The target is an OB-fold nucleic acid binding protein (tRNA/helicase-type) from Nostocaceae.

Target sequence: MILLLCGCGSWTNTGLNPSPFRLSANATPIKQIQKPQSQEVTVYIQGKVEKIAPLMQRRAYQINDGTGKIWVISQQKNLQIGQEAVFKGKVKYQSIPLAGQDYGEVYLAE

Starting minibinder: GKSFKEQLKEVKKEFRKVAIEKLKTKQKEKTKEILFMFARDVRFLEEDDYSEKQTKELIKELKKYLKELKKLPQ

Structure prediction before any mutation:
Amino acid sequence: MILLLCGCGSWTNTGLNPSPFRLSANATPIKQIQKPQSQEVTVYIQGKVEKIAPLMQRRAYQINDGTGKIWVISQQKNLQIGQEAVFKGKVKYQSIPLAGQDYGEVYLAE
Amino acid sequence: GKSFKEQLKEVKKEFRKVAIEKLKTKQKEKTKEILFMFARDVRFLEEDDYSEKQTKELIKELKKYLKELKKLPQ
Repeated sequence: MILLLCGCGSWTNTGLNPSPFRLSANATPIKQIQKPQSQEVTVYIQGKVEKIAPLMQRRAYQINDGTGKIWVISQQKNLQIGQEAVFKGKVKYQSIPLAGQDYGEVYLAE
Repeated sequence: GKSFKEQLKEVKKEFRKVAIEKLKTKQKEKTKEILFMFARDVRFLEEDDYSEKQTKELIKELKKYLKELKKLPQ
């Protein structure tokens, strides 16, 4: 591929910015996370905390990874808006039936 | 005063009414976001055992979501 040739000489193996993103290579893009069916699914995500909703025993963090946004319910504390974080969690669905439609959304439970 | 169960019922009723109206406006996407946060917090309140103080705080948060929803322009 021409892209591979154009990138080889300057991007890789020069030692300038070796792969700080290796952790994110295992992360599932948020846009690809779908409503779970009957089987429990666990994923990794990585992104920035965009919103925080405090619940007394738990916290809810809205994570933006550049592909989408997802709410994560977590025991992690002291994450702040703008902070990069990694979550490993089970994909869940919150049903919200209203006026004959389901406005439900997928979220992550850590 | 009203019990927390009655307060929750009233907040849910008012929130549903306003959310249905705002879903018909240009604010549909913002309304969906607030709706999700509200519904998730209600589910946690109904599923978990909370102290009286914690329950009061959570109902206060639900009322903040309702206020935020009402602030959305037509």

Every structure and binding outcome here is a computed prediction, not a measurement.

Is A19→L/L23→F/D41→P a favourable change for binding the target? No, it is predicted to be very unfavourable. In the parent, the best design so far, L23 rests against target Y103 and A19 grazes target L98. The variant cannot be placed reliably on the target. Proline may disrupt the binder's second helix, though the trial does not separate the three mutations.

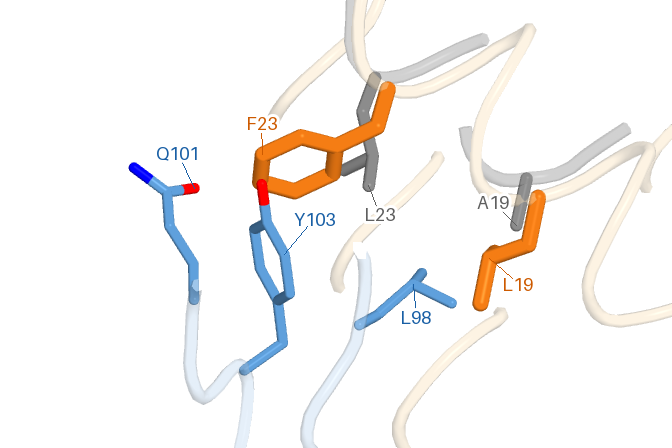
L23→F and A19→L near target L98, Q101 and Y103, overlaid on the parent's pose, with old side chains gray, new ones orange and target residues blue. Each close-up shows one of several predicted models, with close polar atoms joined by dashes; the discussion ignores those that don't recur across predictions.

Does I20→M/L23→E/E33→R make this a weaker binder? Yes, much weaker in the prediction. The parent's first helix sets I20 against target L98 and A99, and L23 against target Y103. No convincing complex emerges for the variant, perhaps partly because glutamate brings a charge to this greasy target loop.

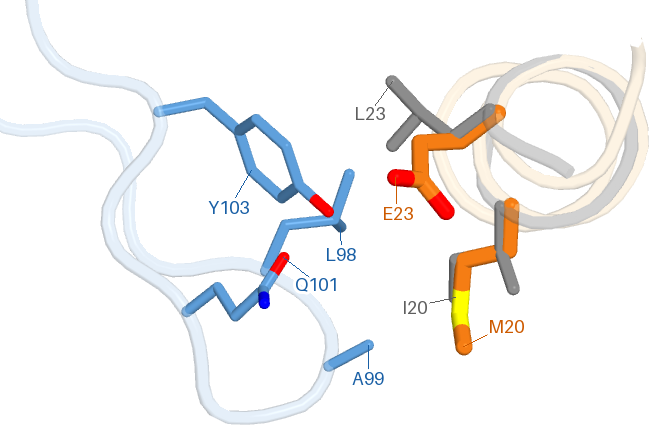
L23→E and I20→M, overlaid on the parent's pose beside target L98, A99 and Y103.

Briefly: Y50→K and binding? Predicted binding improves greatly, and this design becomes the parent. Y50, in a binder loop, lies against target Q57, whereas lysine has no lasting partner. Elsewhere, binder R16 gains a hydrogen bond to the backbone of target P97, binder E33 meets target W71, and binder F36 trades target I96 for I73. Binder K30 also escapes the like charge of target K51. The benefit may come from this resettling of the interface.

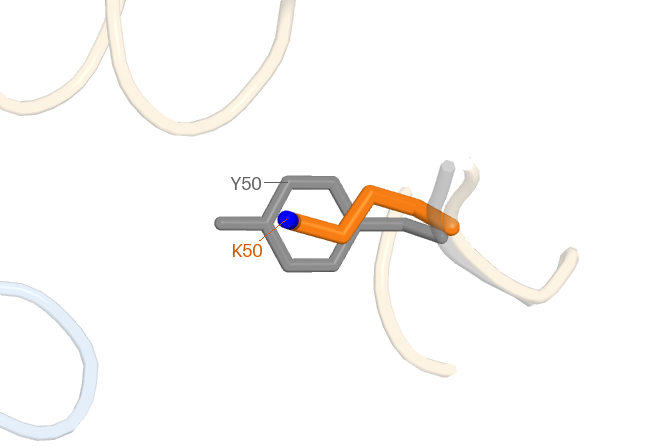
Y50→K, with the old binder overlaid on the new pose and no target residue close enough to draw.

Is L35→E a favourable mutation? No, it is computed to be strongly unfavourable. L35, on the binder's second helix, nestles against target I96 and L98, and with glutamate there is no dependable binding mode. The likely reason is the cost of pulling a charge out of water and pressing it against two hydrocarbon side chains.

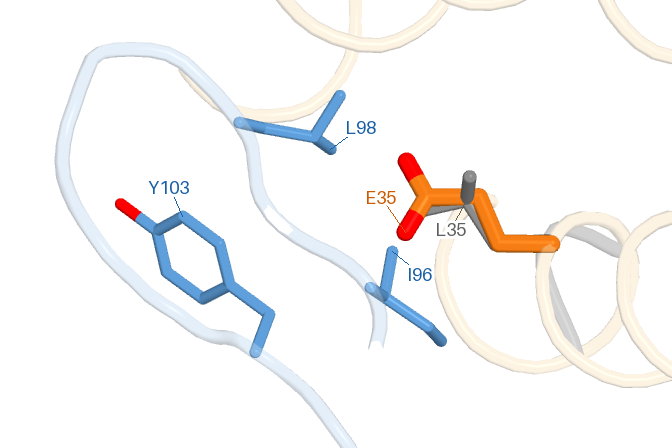
L35→E beside target I96, L98 and Y103.

Does E33→K/F44→W/Y65→L weaken binding? Yes, modelled binding is far weaker. Binder K33 still touches target W71 but loses glutamate's salt bridge to target K51. Binder W44 keeps target Q57 and R58 while giving up M56, and binder L65 cannot make tyrosine's hydrogen bond to the backbone of target P54. The salt bridge from binder D41 to target R58 goes too, so several losses may add up.

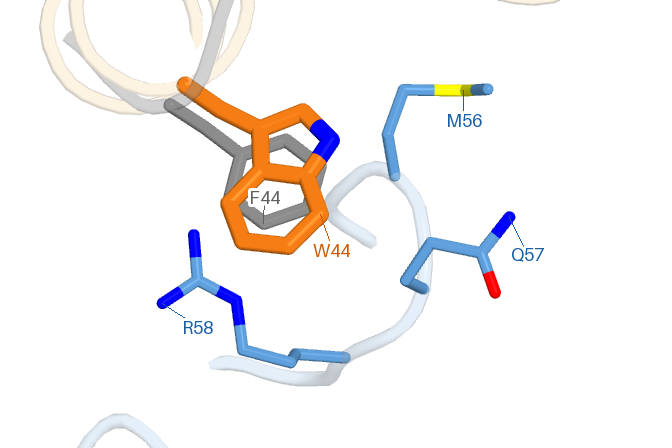
F44→W beside target M56, Q57 and R58.

In short, what does F36→K/M37→W/D41→I do to binding? It severely impairs predicted binding. The parent's F36 sits among target W71, I73, Q94, E105 and Y107, and its M37 covers target A53, L55, A60 and W71. Its D41 pairs with target R58 and hydrogen bonds to the backbone of target M56. With all three replaced, the binder finds no credible position.

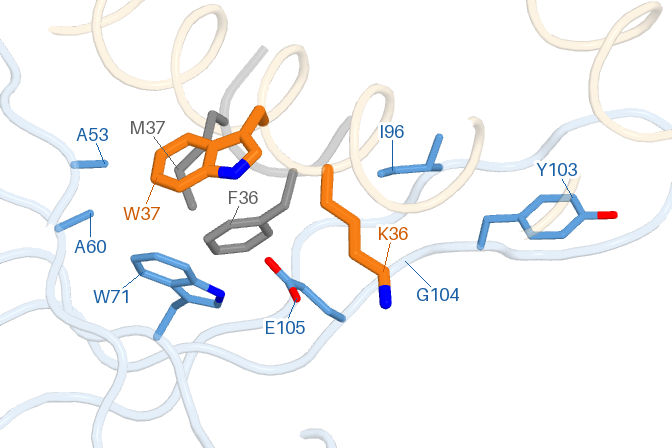
F36→K and M37→W among target A53, A60, W71, I96 and E105.

Would F36→M/D41→F/Y65→W be favourable for binding? No, the prediction is much poorer. The binder gives up the ring that lies on the target's strands, along with the aspartate and tyrosine that hydrogen bond to the backbone at target M56 and P54. Any of these could matter, and the new complex is too uncertain to read.

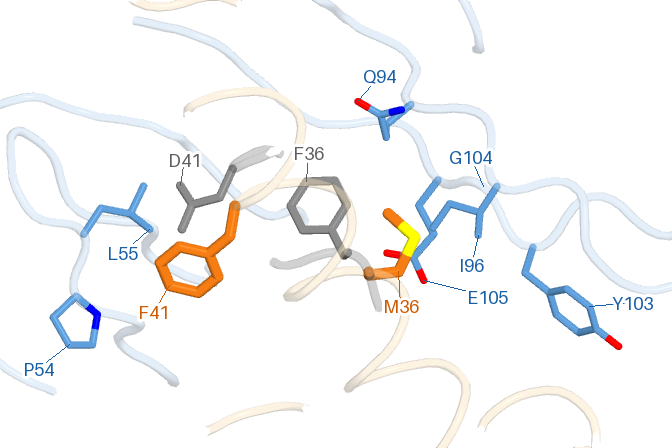
F36→M and D41→F near target P54, L55, Q94 and I96.

Is the binder weaker with L23→V/E33→W/M37→I? Yes, it is expected to be far weaker, and its placement is unresolved. Tryptophan cannot reproduce the salt bridge from binder E33 to target K51. Valine and isoleucine also branch close to the backbone, which may suit the binder's helices less well than leucine and methionine do.

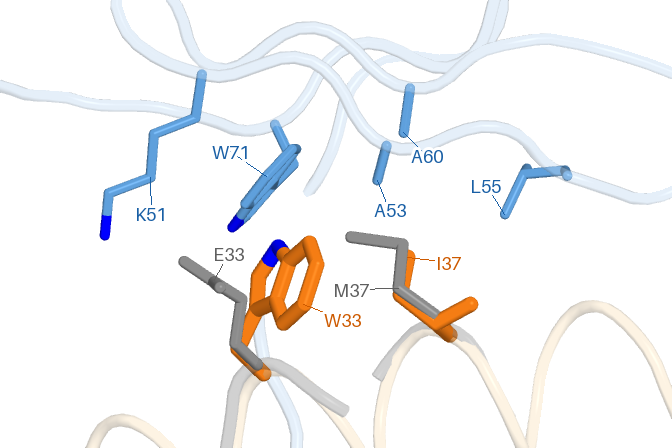
M37→I and E33→W near target K51, A53, L55 and W71.

Briefly: I20→M/F36→L/Q54→L and binding? Computed binding suffers badly. Binder L36 touches only target E105, where phenylalanine also reaches W71, I73, Q94 and Y107. Binder position 20 switches from target A99 to L98, and position 54 still just brushes target Q57. The shrunken footprint at 36 is the likeliest cause, though it is not isolated.

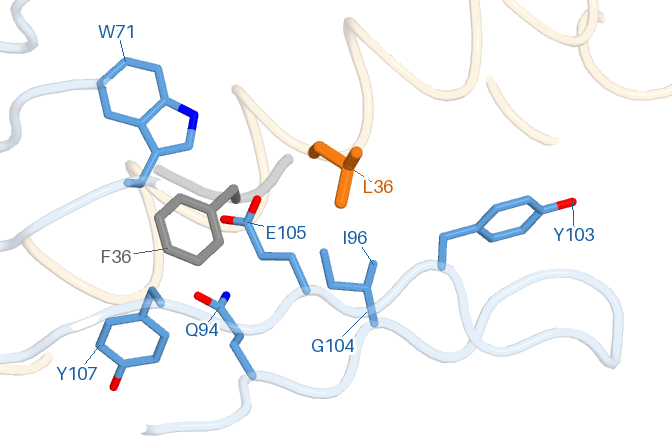
F36→L among target W71, Q94, E105 and Y107.

Is K32→R/E33→Y/F36→Y a helpful change? No, it is predicted to be very harmful. The parent's K32 leans on target Y103, and its E33 pairs with target K51. The variant has no trustworthy pose. Losing that charge pair may hurt, as may fitting an extra hydroxyl into the site binder F36 occupies.

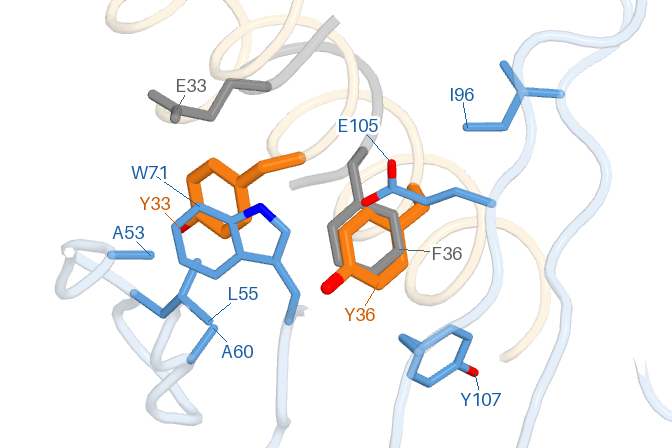
F36→Y and E33→Y near target A53, W71, E105 and Y107.

Does F36→R make a weaker binder? Yes, weaker in the model. Arginine touches target I96 and E105 and hydrogen bonds to the backbone of target Y103, but the binder shifts. Despite some new contacts elsewhere, its E33 leaves target W71 and its M37 leaves target A53 and L55. This single mutation suggests that phenylalanine helps seat the whole second helix.

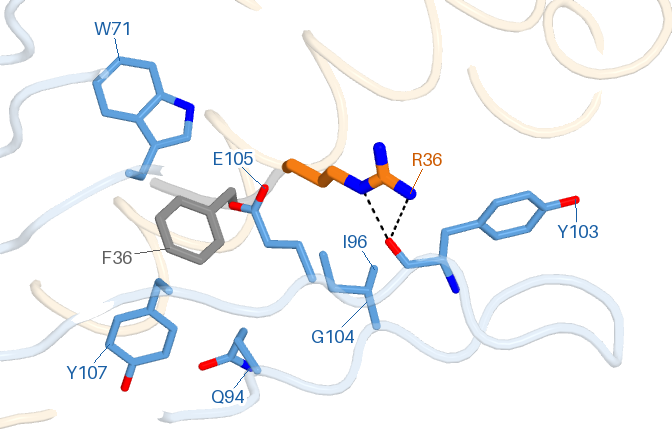
F36→R among target W71, I96, Y103 and E105.

How does L23→I/R40→I/D41→M affect binding? Negligibly, by prediction, so the parent stays. Binder I40 loses arginine's hydrogen bonds to target Q94 and Y107, but also removes a positive charge near target R58. Binder M41 keeps target L55 while dropping aspartate's polar links, and binder I23 adds target L98. Less repulsion and new hydrophobic contact may offset the lost bonds.

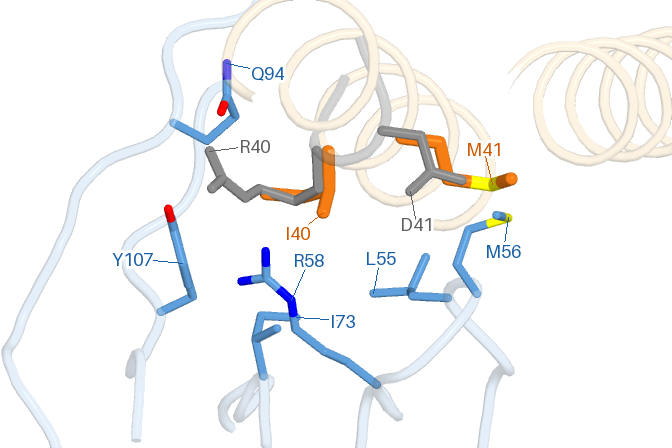
R40→I and D41→M near target L55, M56, R58, Q94 and Y107.

Does E33→D/F36→L/L58→E favour binding? No, the computed result is far worse, with no clear docking arrangement. The binder's acid facing target K51 gets shorter, its ring at 36 disappears, and its third helix swaps the leucine touching target M56 for a charge. Each is a plausible liability.

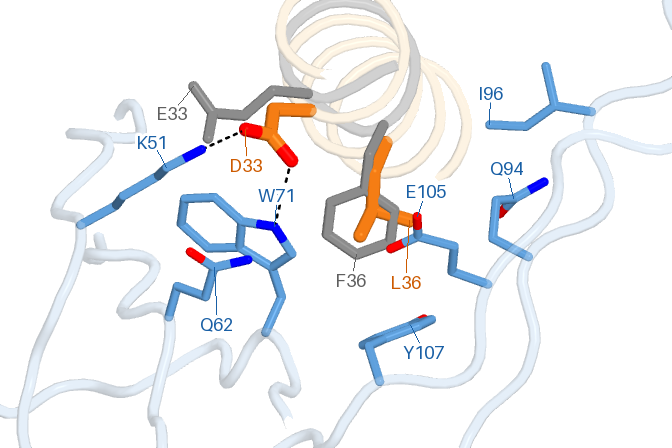
F36→L and E33→D near target K51, W71, Q94 and Y107.

Does M37→F/R40→Q/F44→M weaken the binder? No, it is predicted to be stronger, and all three mutations join Y50→K in the new parent. Binder Q40 keeps the hydrogen bonds to target Q94 and Y107 without placing a positive charge beside target R58. Binder F37 lies on target A53, L55 and W71, while M44 meets target L55 and R58 in place of M56, Q57 and R58.

Relief of repulsion is an appealing explanation, but no mutation can be credited alone. The gain comes despite losing binder D41's salt bridge to target R58 and binder Y65's hydrogen bond to target P54.

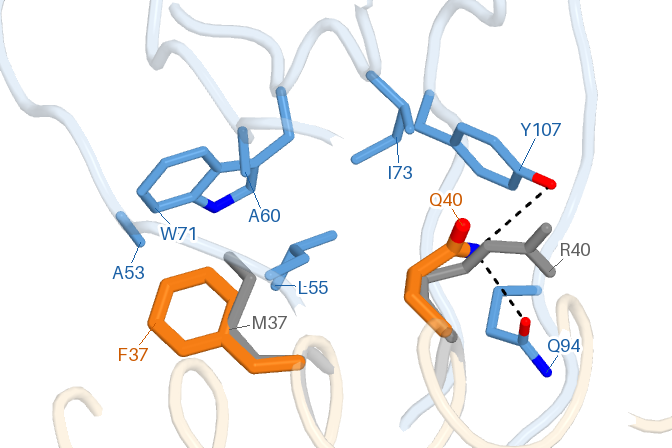
R40→Q and M37→F among target A53, L55, W71, Q94 and Y107.

Briefly: R43→N and binding? There is no real predicted effect, and the parent stays. Binder R43 sits near the like charge of target K92, whereas asparagine hydrogen bonds to target Q94. That looks like a good trade, so the contacts do not explain the tie.

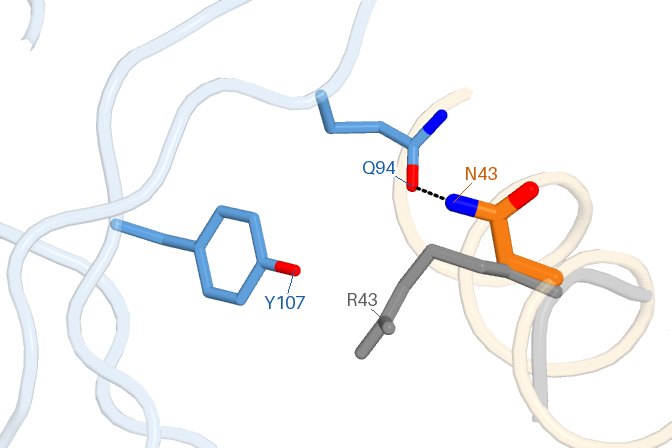
R43→N beside target Q94 and Y107.

Is L35→M favourable for binding? It is neutral in the model and is not kept. Methionine holds on to target I96 and exchanges target L98 for Y103. Set beside the glutamate trial, this suggests that the position needs hydrophobic character but allows some freedom of shape.

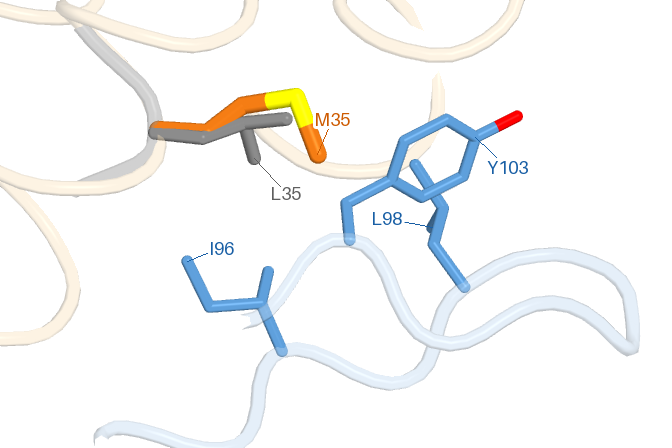
L35→M beside target I96, L98 and Y103.

Is binding weaker with L35→Y/F36→M/Y65→I? Yes, it is predicted to be weaker. Binder Y35 retains target I96 and L98, but M36 loses target I73 and E105, and I65 drops a faint contact with target P54 and L55. Other contacts reshuffle along the binder. Poorer coverage at 36 would fit the earlier trials, although the accompanying mutations may contribute.

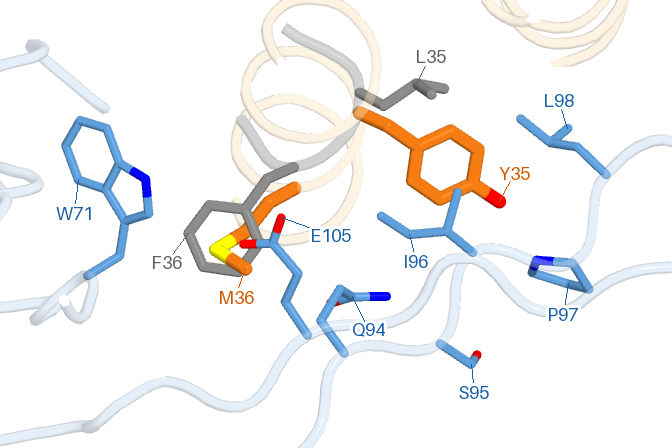
F36→M and L35→Y near target W71, Q94, I96 and L98.

In short, what does K30→R do? Computed binding hardly moves, and the parent stays. Neither side chain makes a lasting target contact from this spot on the binder's second helix, and both are positive, which probably explains the indifference.

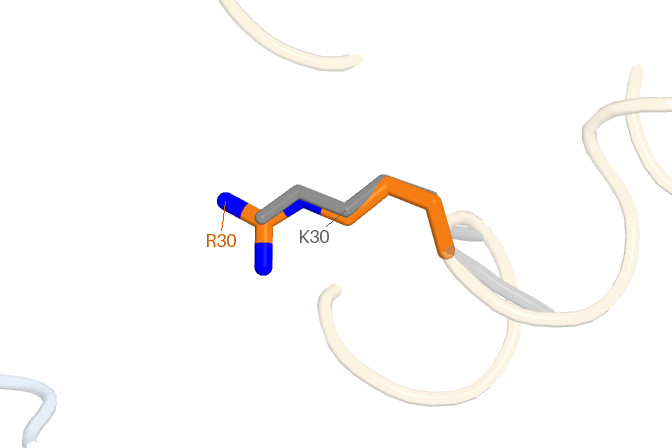
K30→R, with no target residue close enough to draw.

Is E57→D a favourable change? It is predicted to be neither favourable nor harmful, and is not carried forward. Both acids merely skim target M56 from the binder's third helix, so shortening the side chain seems to change little.

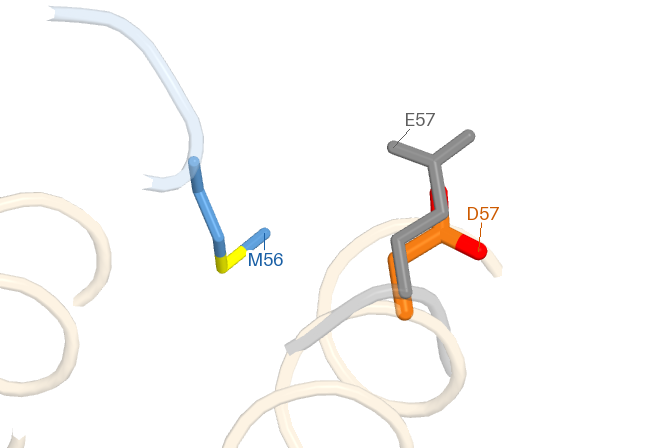
E57→D beside target M56.

The best design carries M37→F/R40→Q/F44→M/Y50→K. Its interface is modelled with confidence, and it is predicted to bind far better than the starting design.

Final sequence: GKSFKEQLKEVKKEFRKVAIEKLKTKQKEKTKEILFFFAQDVRMLEEDDKSEKQTKELIKELKKYLKELKKLPQ

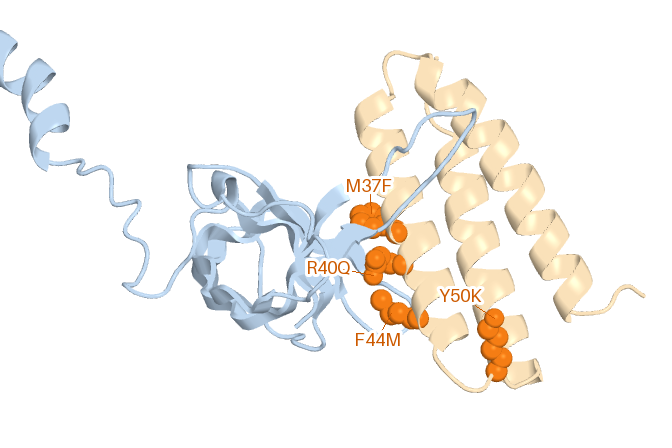
The whole final complex, with the target pale blue, the binder pale orange and side chains that differ from the start as orange spheres.

The predictions favour a binder whose second helix lays a largely hydrophobic face across the target's strands and neighbouring loops. Binder F36 is central, reaching target W71, I73, Q94, E105 and Y107. Beside it, phenylalanine or methionine at 37 covers target A53, L55 and W71, and leucine or methionine at 35 meets the loop around target I96. The binder's I20 and L23 cover target L98, A99 and Y103, while its M44, L45 and L58 gather around target L55 and M56.

Among polar residues, the favoured design pairs binder E33 with target K51, uses neutral Q40 to hydrogen bond to target Q94 and Y107, and directs D41 to the backbone of target M56. The bonds from 40 and 41 appear negotiable, since one variant with hydrophobic residues at both holds level. At binder loop position 50, lysine is preferred to tyrosine even without a steady contact.

The predictions argue most directly against glutamate at binder position 35 and arginine at 36. Every design that replaces F36 or E33 fares worse, although E33 is never changed alone. More tentatively, avoid proline within the second helix, charges facing the target's hydrophobic loops, and positive side chains next to target K51 or R58.